# Fitting a nanobody to a nonpolar patch among glutamates

A nonpolar patch bordered by glutamates poses an awkward chemical problem: a binder has to cover the greasy side chains without taking water away from nearby charges and leaving them unpaired. That was the situation on this target, an ABM domain-containing protein from unclassified Methylophaga. All structures and outcomes described here came from computational models, and none was measured in an experiment.

Target sequence: MNKTDYVIDVAVFTVKEEFVAQLPTIRADLRQALKGFSGFLGLESLSPIGDSRIFVDLAKWDTMESVKVVAQAFESGDERFLPLMEAVEELNFMGYFQP

Starting nanobody: QVQLQESGGGLVQAGGSLRLSCAASGSSFIIPSMGWYRQAPGKEREQVAGIFWTGRTEYADSVKGRFTISRDNDTVYLQMNSLKPEDTAVYYCAAKAVPRGYKGPPPLYWGQGTQVTVSS

Predicted structure:
């Protein structure tokens, strides 16, 4: 395990108004789904300050290879990600970063 | 079941432009990806462009730089510029779509197709 060598997947997304109340449950389920993928190191779920429906998730992974596997599942509509997809009005940004 | 309706096809001279549209309908579907395929007479259907709900796009090498796919909710567009006679084909909208609660890989749905004819 190497805490200085990792990849962060940054997702900025707008949640549909009718799903904002459910988002804590959706995010808890997302964390459980991500734990099922090899190389998952953690998820930090950020909420906006003020009156906004724009949220940020920071998912940490051990390697880019690990990220590619989950990214393909995410893009293709794997059932584990459908609740999040249904709740999202817009995926404002998604990108990969390293320290 | 999701229904896909294409529009915007037609006859155009080489070097011209067309914009195809495809609207998906059938409430209670989640649509991870949409795209365009084409089939010329006597040829296999081939992917022209795809767009995922994440915004990532894919293009066939033969159309890169000339065609642009975009998506607004459940409507997908294909802007086709610098058209060539070899672009003549029936263009089909496709979508991977799942009803709420569906298990397994999203099935692929097809539109009825719209003819694009590029004259020299």

Numbering is sequential along each chain and follows no antibody scheme. Every mutation was in the nanobody, and each mutant was compared with the working design, meaning the best one up to that point.

## CDR1 and CDR2 over the nonpolar patch

Ile31Arg, in CDR1, came out behind in the prediction. Both isoleucine and arginine only grazed the target's Met85, so the new charge found no partner. Farther away, the backbone hydrogen bond from the nanobody's Gly104 to the target's Glu79 disappeared, suggesting an indirect cost.

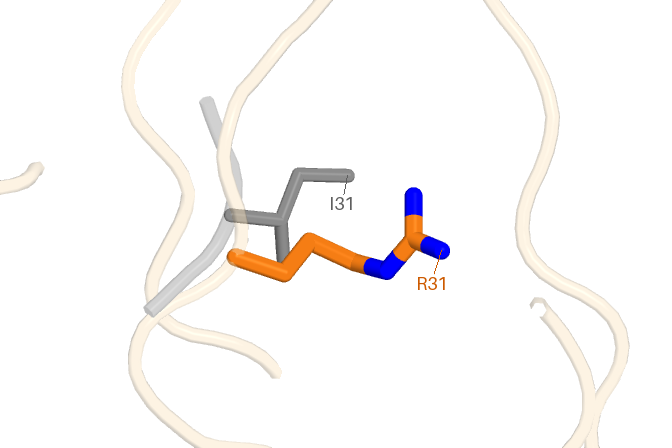
Ile31Arg, with no target residue near enough to draw; close-ups show the old side chain in gray, the new one in orange and target residues in blue. Here and below, any dashes link polar atoms that lie close in one sampled model; a bond that most other predictions lack is treated as absent in the text.

Trp53Ile + Pro106Asn was predicted to bind far worse. Trp53 in CDR2 had rested against the target's Phe74, Glu75, Met85 and Val88 and hydrogen-bonded to the Phe74 backbone, while Pro106 in CDR3 had covered the target's Gly77. The mutant could not be placed reliably. Isoleucine lacks the indole's breadth and its hydrogen-bond donor, but either mutation could have been responsible.

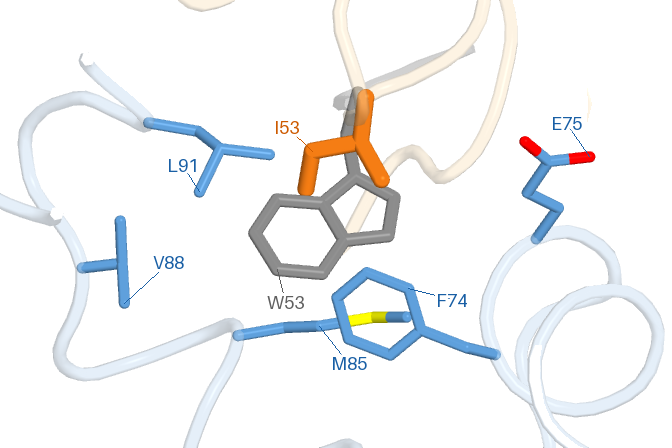
Trp53Ile, shown with target residues Phe74, Glu75, Met85, Val88 and Leu91.

Thr54Asp, also in CDR2, ranked far lower and gave no dependable model of the complex. Threonine had touched the target's Phe74, Glu75 and Leu91. A carboxylate there would probably be both partly buried and repelled by the glutamate.

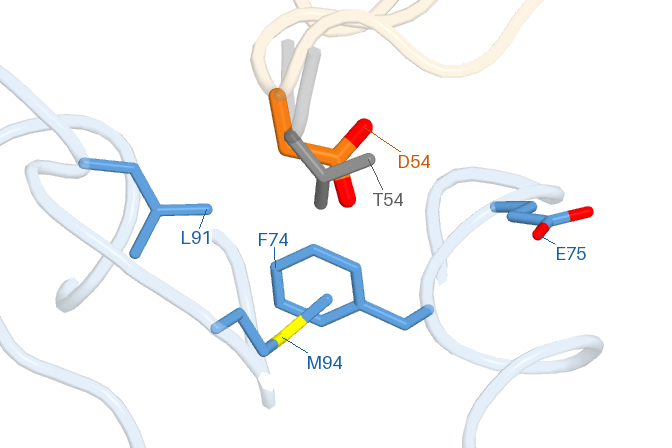
Thr54Asp beside the target's Phe74, Glu75, Leu91 and Met94.

Pro32Leu + Thr54Met came out ahead in the prediction and became the working design. In CDR1, Leu32 kept proline's contacts with the target's Gly77 and Met85 but left Ser76. Met54 held on to the target's Phe74 and exchanged Glu75 and Leu91 for Ala71 and Met94, entirely nonpolar company. Better hydrophobic coverage may have outweighed the loss of the hydrogen bonds from the nanobody's Trp53 and Gly104, and of some Arg56 packing. Neither mutation was tested alone, so the credit belonged to the pair.

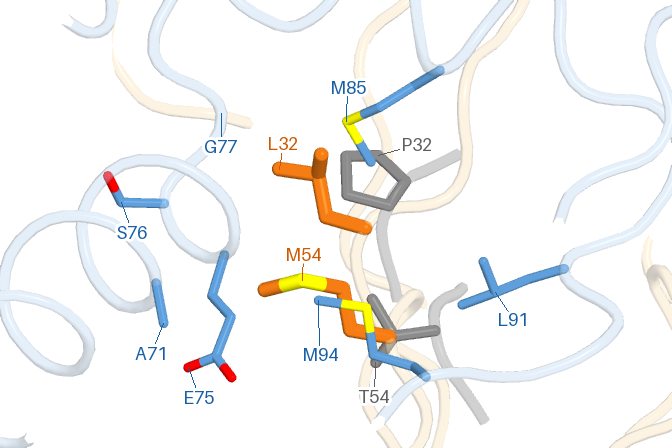
Pro32Leu + Thr54Met, with target residues including Ala71, Gly77, Met85 and Met94.

Leu32Lys was predicted to be strongly deleterious, and the model no longer settled on a binding mode. Leucine had lain against the target's Gly77 and Met85. Although the wider site was acidic, this spot probably offered an ammonium group little compensation for shedding its water.

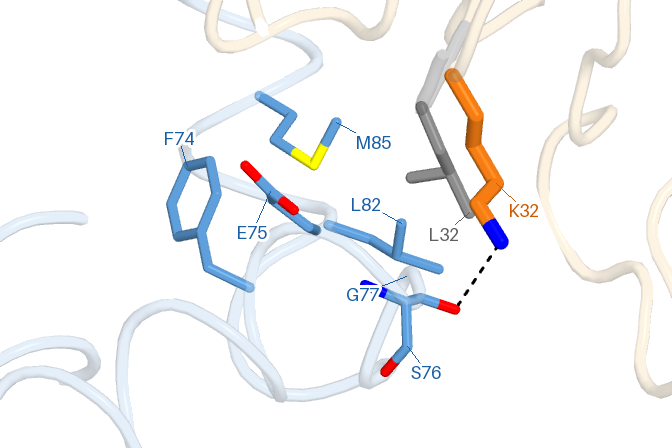
Leu32Lys among target residues including Gly77, Leu82 and Met85.

With Met54Phe + Lys103Tyr, predicted affinity was much lower and the placement uncertain. Met54 had fitted against the target's Ala71, Phe74 and Met94, while Lys103 in CDR3 had just brushed the target's Glu79. A rigid ring might have fitted less well than flexible methionine, or the positive charge might have been missed; this mutant could not separate the two.

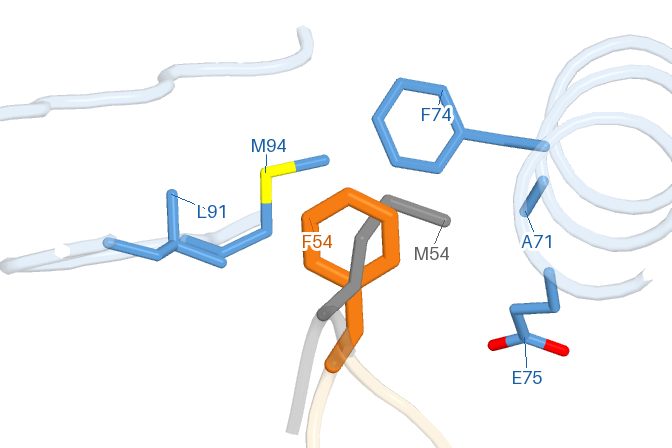
Met54Phe near the target's Ala71, Phe74, Leu91 and Met94.

## The CDR2 surface around the target's Phe74 and Glu75

Trp53Phe + Arg56Glu fell far behind in the prediction. Trp53 had covered the target's Phe74, Met85 and Val88, and Arg56 had formed a salt bridge with its Glu75. No trustworthy complex emerged. Shrinking the ring and turning an attraction into a likely repulsion were both plausible costs.

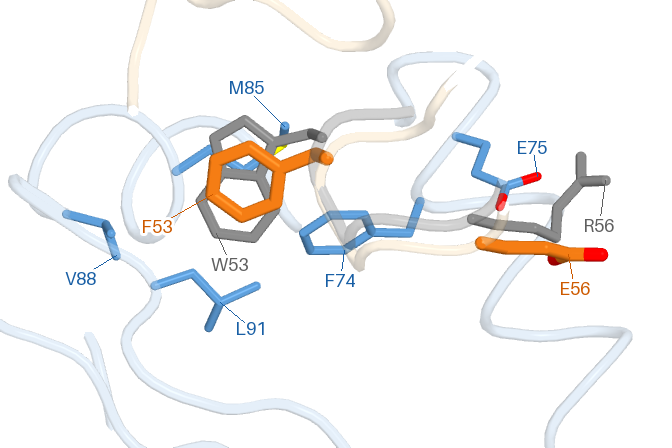
Trp53Phe + Arg56Glu, with the target's Phe74, Glu75, Met85, Val88 and Leu91.

Phe52Leu was predicted to bind much worse. Leucine still lay against the target's Glu75, as phenylalanine had, so the contacts did not explain the drop. The flat ring may have covered the glutamate's carbon chain better or helped to shape CDR2.

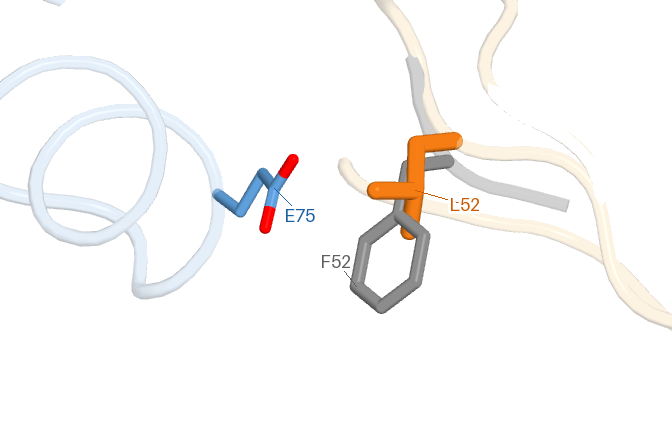
Phe52Leu next to the target's Glu75.

Trp53Leu ranked far lower, with no convincing docked arrangement. This time the tryptophan was changed alone, which showed that hydrophobicity was not sufficient. Leucine was probably too small to span the target's Phe74, Met85 and Val88 as the indole had.

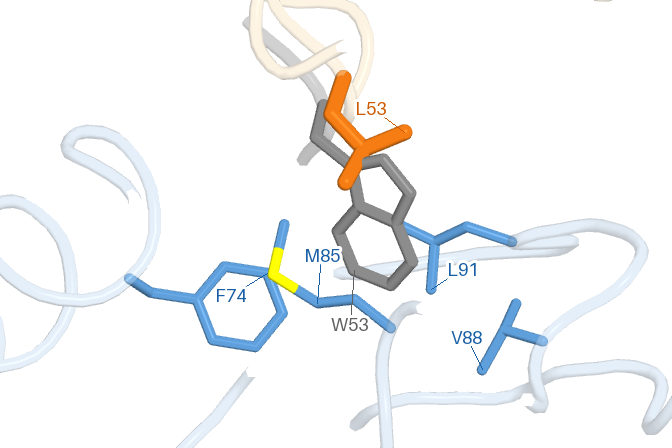
Trp53Leu facing the target's Phe74, Met85, Val88 and Leu91.

For Leu32Lys + Trp53Phe, predicted affinity was again far lower, and the nanobody's position was unresolved. Both original residues had helped cover the target's Met85. Since Leu32Lys alone had already caused a large drop, the result said little about phenylalanine at position 53.

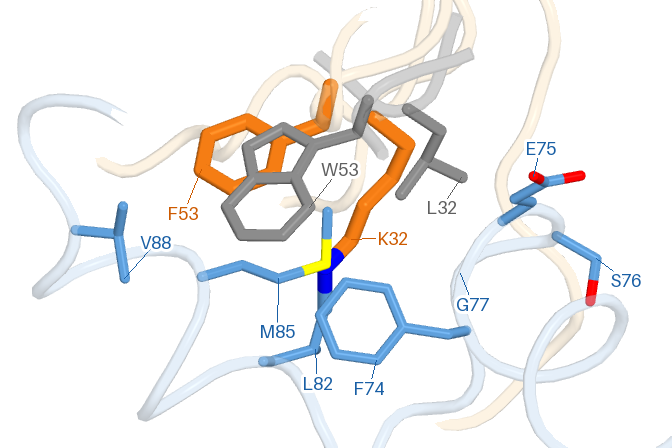
Leu32Lys + Trp53Phe, with target residues including Phe74, Gly77, Met85 and Val88.

Phe52His + Tyr102Ala came out behind in the prediction. Histidine preserved the contact with the target's Glu75, and neither tyrosine nor alanine at CDR3 position 102 touched the target consistently, so the contacts gave no clear cause. The drop was milder than with Phe52Leu, consistent with a preference for a flat ring, although the second mutation blurred that comparison.

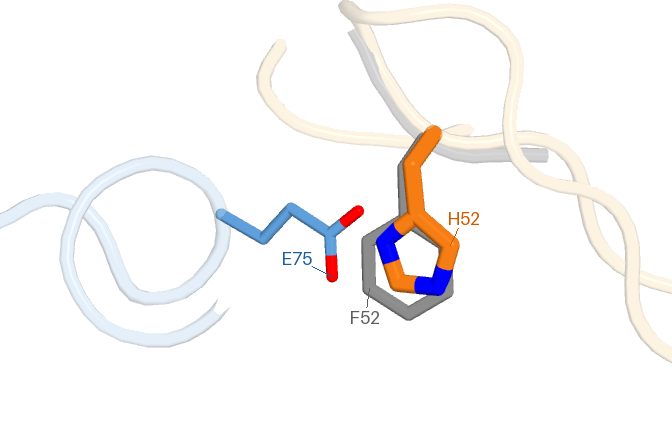
Phe52His alongside the target's Glu75.

Met54Asp was predicted to be highly deleterious. Methionine's contacts with the target's Ala71, Phe74 and Met94 gave way to a carboxylate close to its Glu75. Lost packing and charge repulsion probably both contributed, in line with the earlier Thr54Asp result.

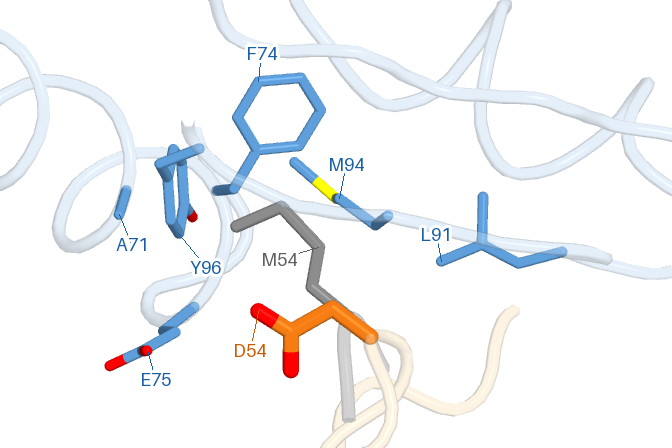
Met54Asp, with target residues including Ala71, Phe74, Glu75 and Met94.

## CDR3 and the loop at the target's Gly77

Trp53Phe + Pro106Val ranked lower. Phenylalanine still met the target's Met85 and Val88 but no longer reached Phe74, and the nanobody's Met54 lost touch with the target's Ala71. Proline had skimmed the target's Ser76 and Gly77, whereas valine skimmed only Ser76. The smaller ring seemed able to do part of tryptophan's job, though the penalty could not be assigned to one mutation.

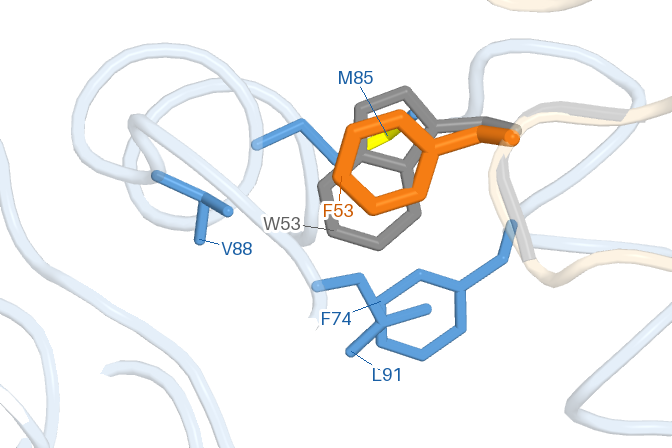
Trp53Phe with the target's Phe74, Met85, Val88 and Leu91.

Pro106Arg was predicted to be beneficial and was carried into the working design. Where proline had made only glancing contact, arginine hydrogen-bonded to the backbone of the target's Gly77, a natural role for a long donor side chain on an acidic surface. The nanobody's Tyr102 also settled against the target's Leu82 and Pro83 and hydrogen-bonded to Glu86, while Met54 lost its contact with the target's Ala71. Part of the gain may therefore have come from CDR3 sitting differently.

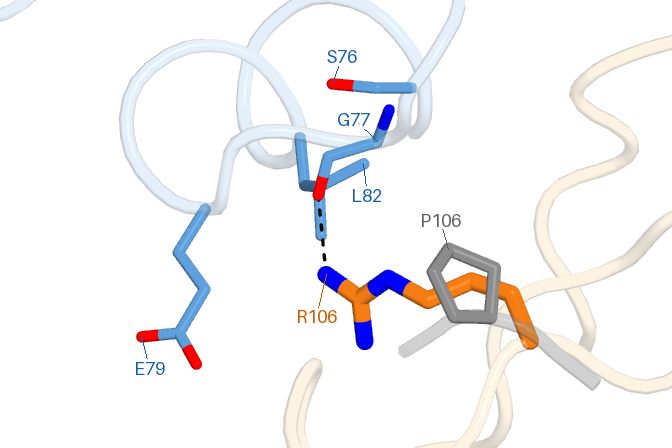
Pro106Arg near the target's Ser76, Gly77, Glu79 and Leu82.

## The flanks at the target's Glu75 and Glu86

Phe52Ile was predicted to bind far worse. Like leucine before it, isoleucine kept the contact with the target's Glu75, leaving the loss without a visible cause. The two aliphatic substitutions together suggested that the ring's shape mattered.

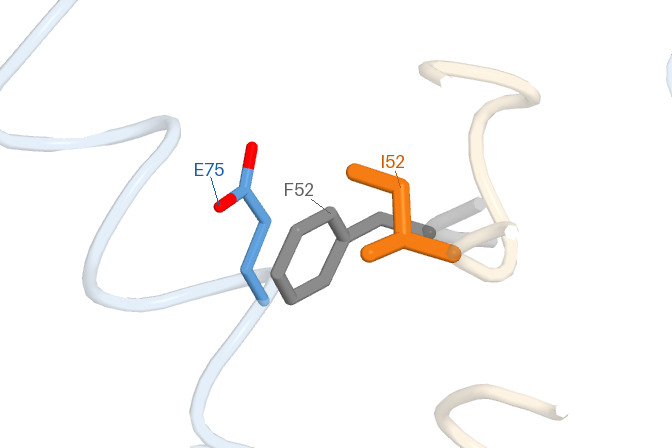
Phe52Ile beside the target's Glu75.

Arg56Trp came out far behind in the prediction. The salt bridge to the target's Glu75 was replaced by contacts with its Met64, Lys68 and Tyr96, including a hydrogen bond to Tyr96. The nanobody's Met54 regained the target's Ala71, and Arg100 leaned on the target's Glu86. However, the nanobody's Val98 and Tyr102 both left the target's Leu82, and Tyr102 also left Pro83. The new contacts apparently could not repay the lost ion pair and CDR3 packing.

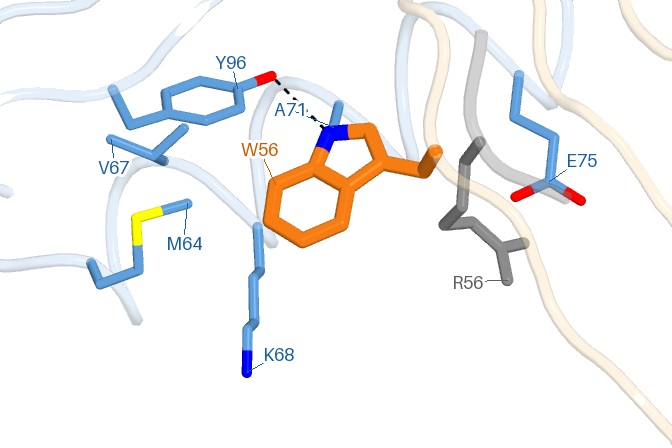
Arg56Trp, with target residues including Met64, Lys68, Glu75 and Tyr96.

Ile30Arg + Arg106His ranked much lower, and no reliable complex was modelled. Ile30 in CDR1 had nestled against the target's Leu82, Met85 and Glu86, and Arg106 had supplied the hydrogen bond to its Gly77. A charge in that largely nonpolar niche and a shorter donor at position 106 could each have hurt.

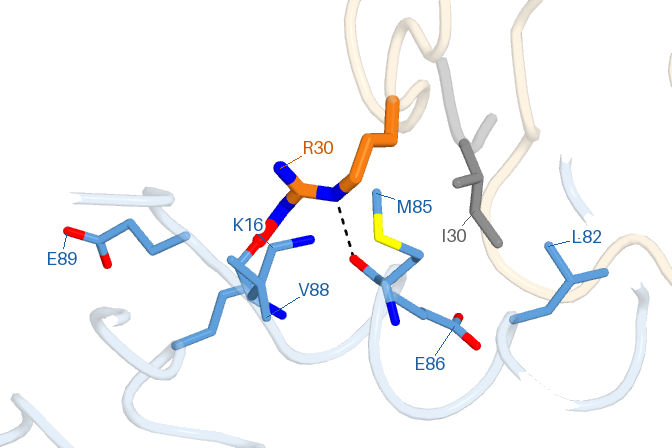
Ile30Arg among target residues including Leu82, Met85, Glu86 and Glu89.

With Arg56His, predicted affinity was lower. Histidine, shorter and mostly neutral, made only faint contact with the target's Glu75 in place of the salt bridge. As with tryptophan here, Met54 recovered the target's Ala71 while Val98 and Tyr102 lost their packing around the target's Leu82 and Pro83. The repeated pattern suggested that the ion pair helped hold the whole nanobody in position.

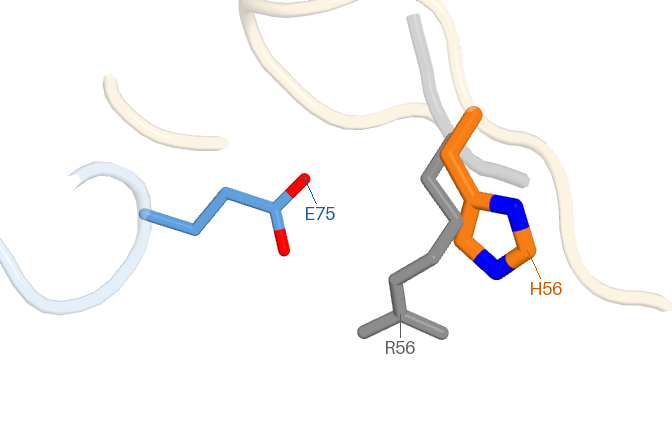
Arg56His next to the target's Glu75.

## The interface as a whole

The best design overall carried Pro32Leu + Thr54Met + Pro106Arg. It was predicted to bind far better than the starting nanobody, and its interface was modelled with confidence.

Final nanobody: QVQLQESGGGLVQAGGSLRLSCAASGSSFIILSMGWYRQAPGKEREQVAGIFWMGRTEYADSVKGRFTISRDNDTVYLQMNSLKPEDTAVYYCAAKAVPRGYKGPRPLYWGQGTQVTVSS

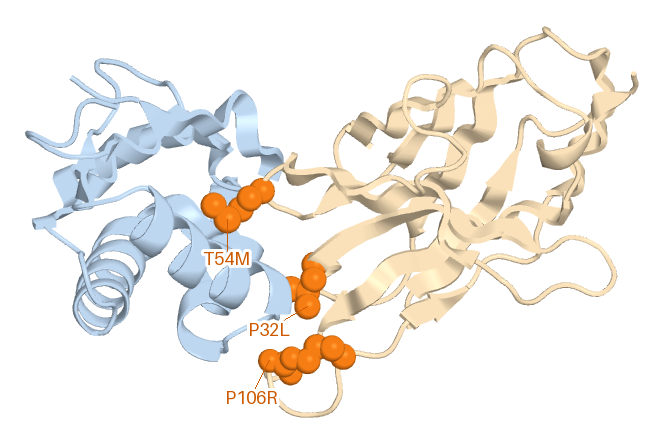
The whole final complex, with the target in pale blue, the nanobody in pale orange and side chains that differ from the start as orange spheres.

At the center, the predictions favored nonpolar side chains of the proper size. Tryptophan at nanobody position 53 covered the target's Met85, Val88 and Leu91 in the final model, and methionine at 54 met its Phe74 and Met94. Leu32 and Ile30 shared the target's Met85, while Val98 lay against its Leu82. Position 52 did best with phenylalanine against the target's Glu75.

Around that center, the predictions favored long polar side chains with specific partners: Arg56 paired with the target's Glu75, Lys103 with its Glu79, Tyr102 with its Glu86 and Arg106 with its Gly77 backbone. The evidence was firmest for the two arginines, whose positions were tested by single mutations.

The changes to avoid, according to the predictions, were aspartate at 54, lysine at 32, arginine at 31, aliphatic replacements for the rings at 52 and 53, and loss of the salt bridge at 56. Despite the target's many glutamates, positive charge was favored only where it reached a carboxylate or the backbone and left the nonpolar patch covered.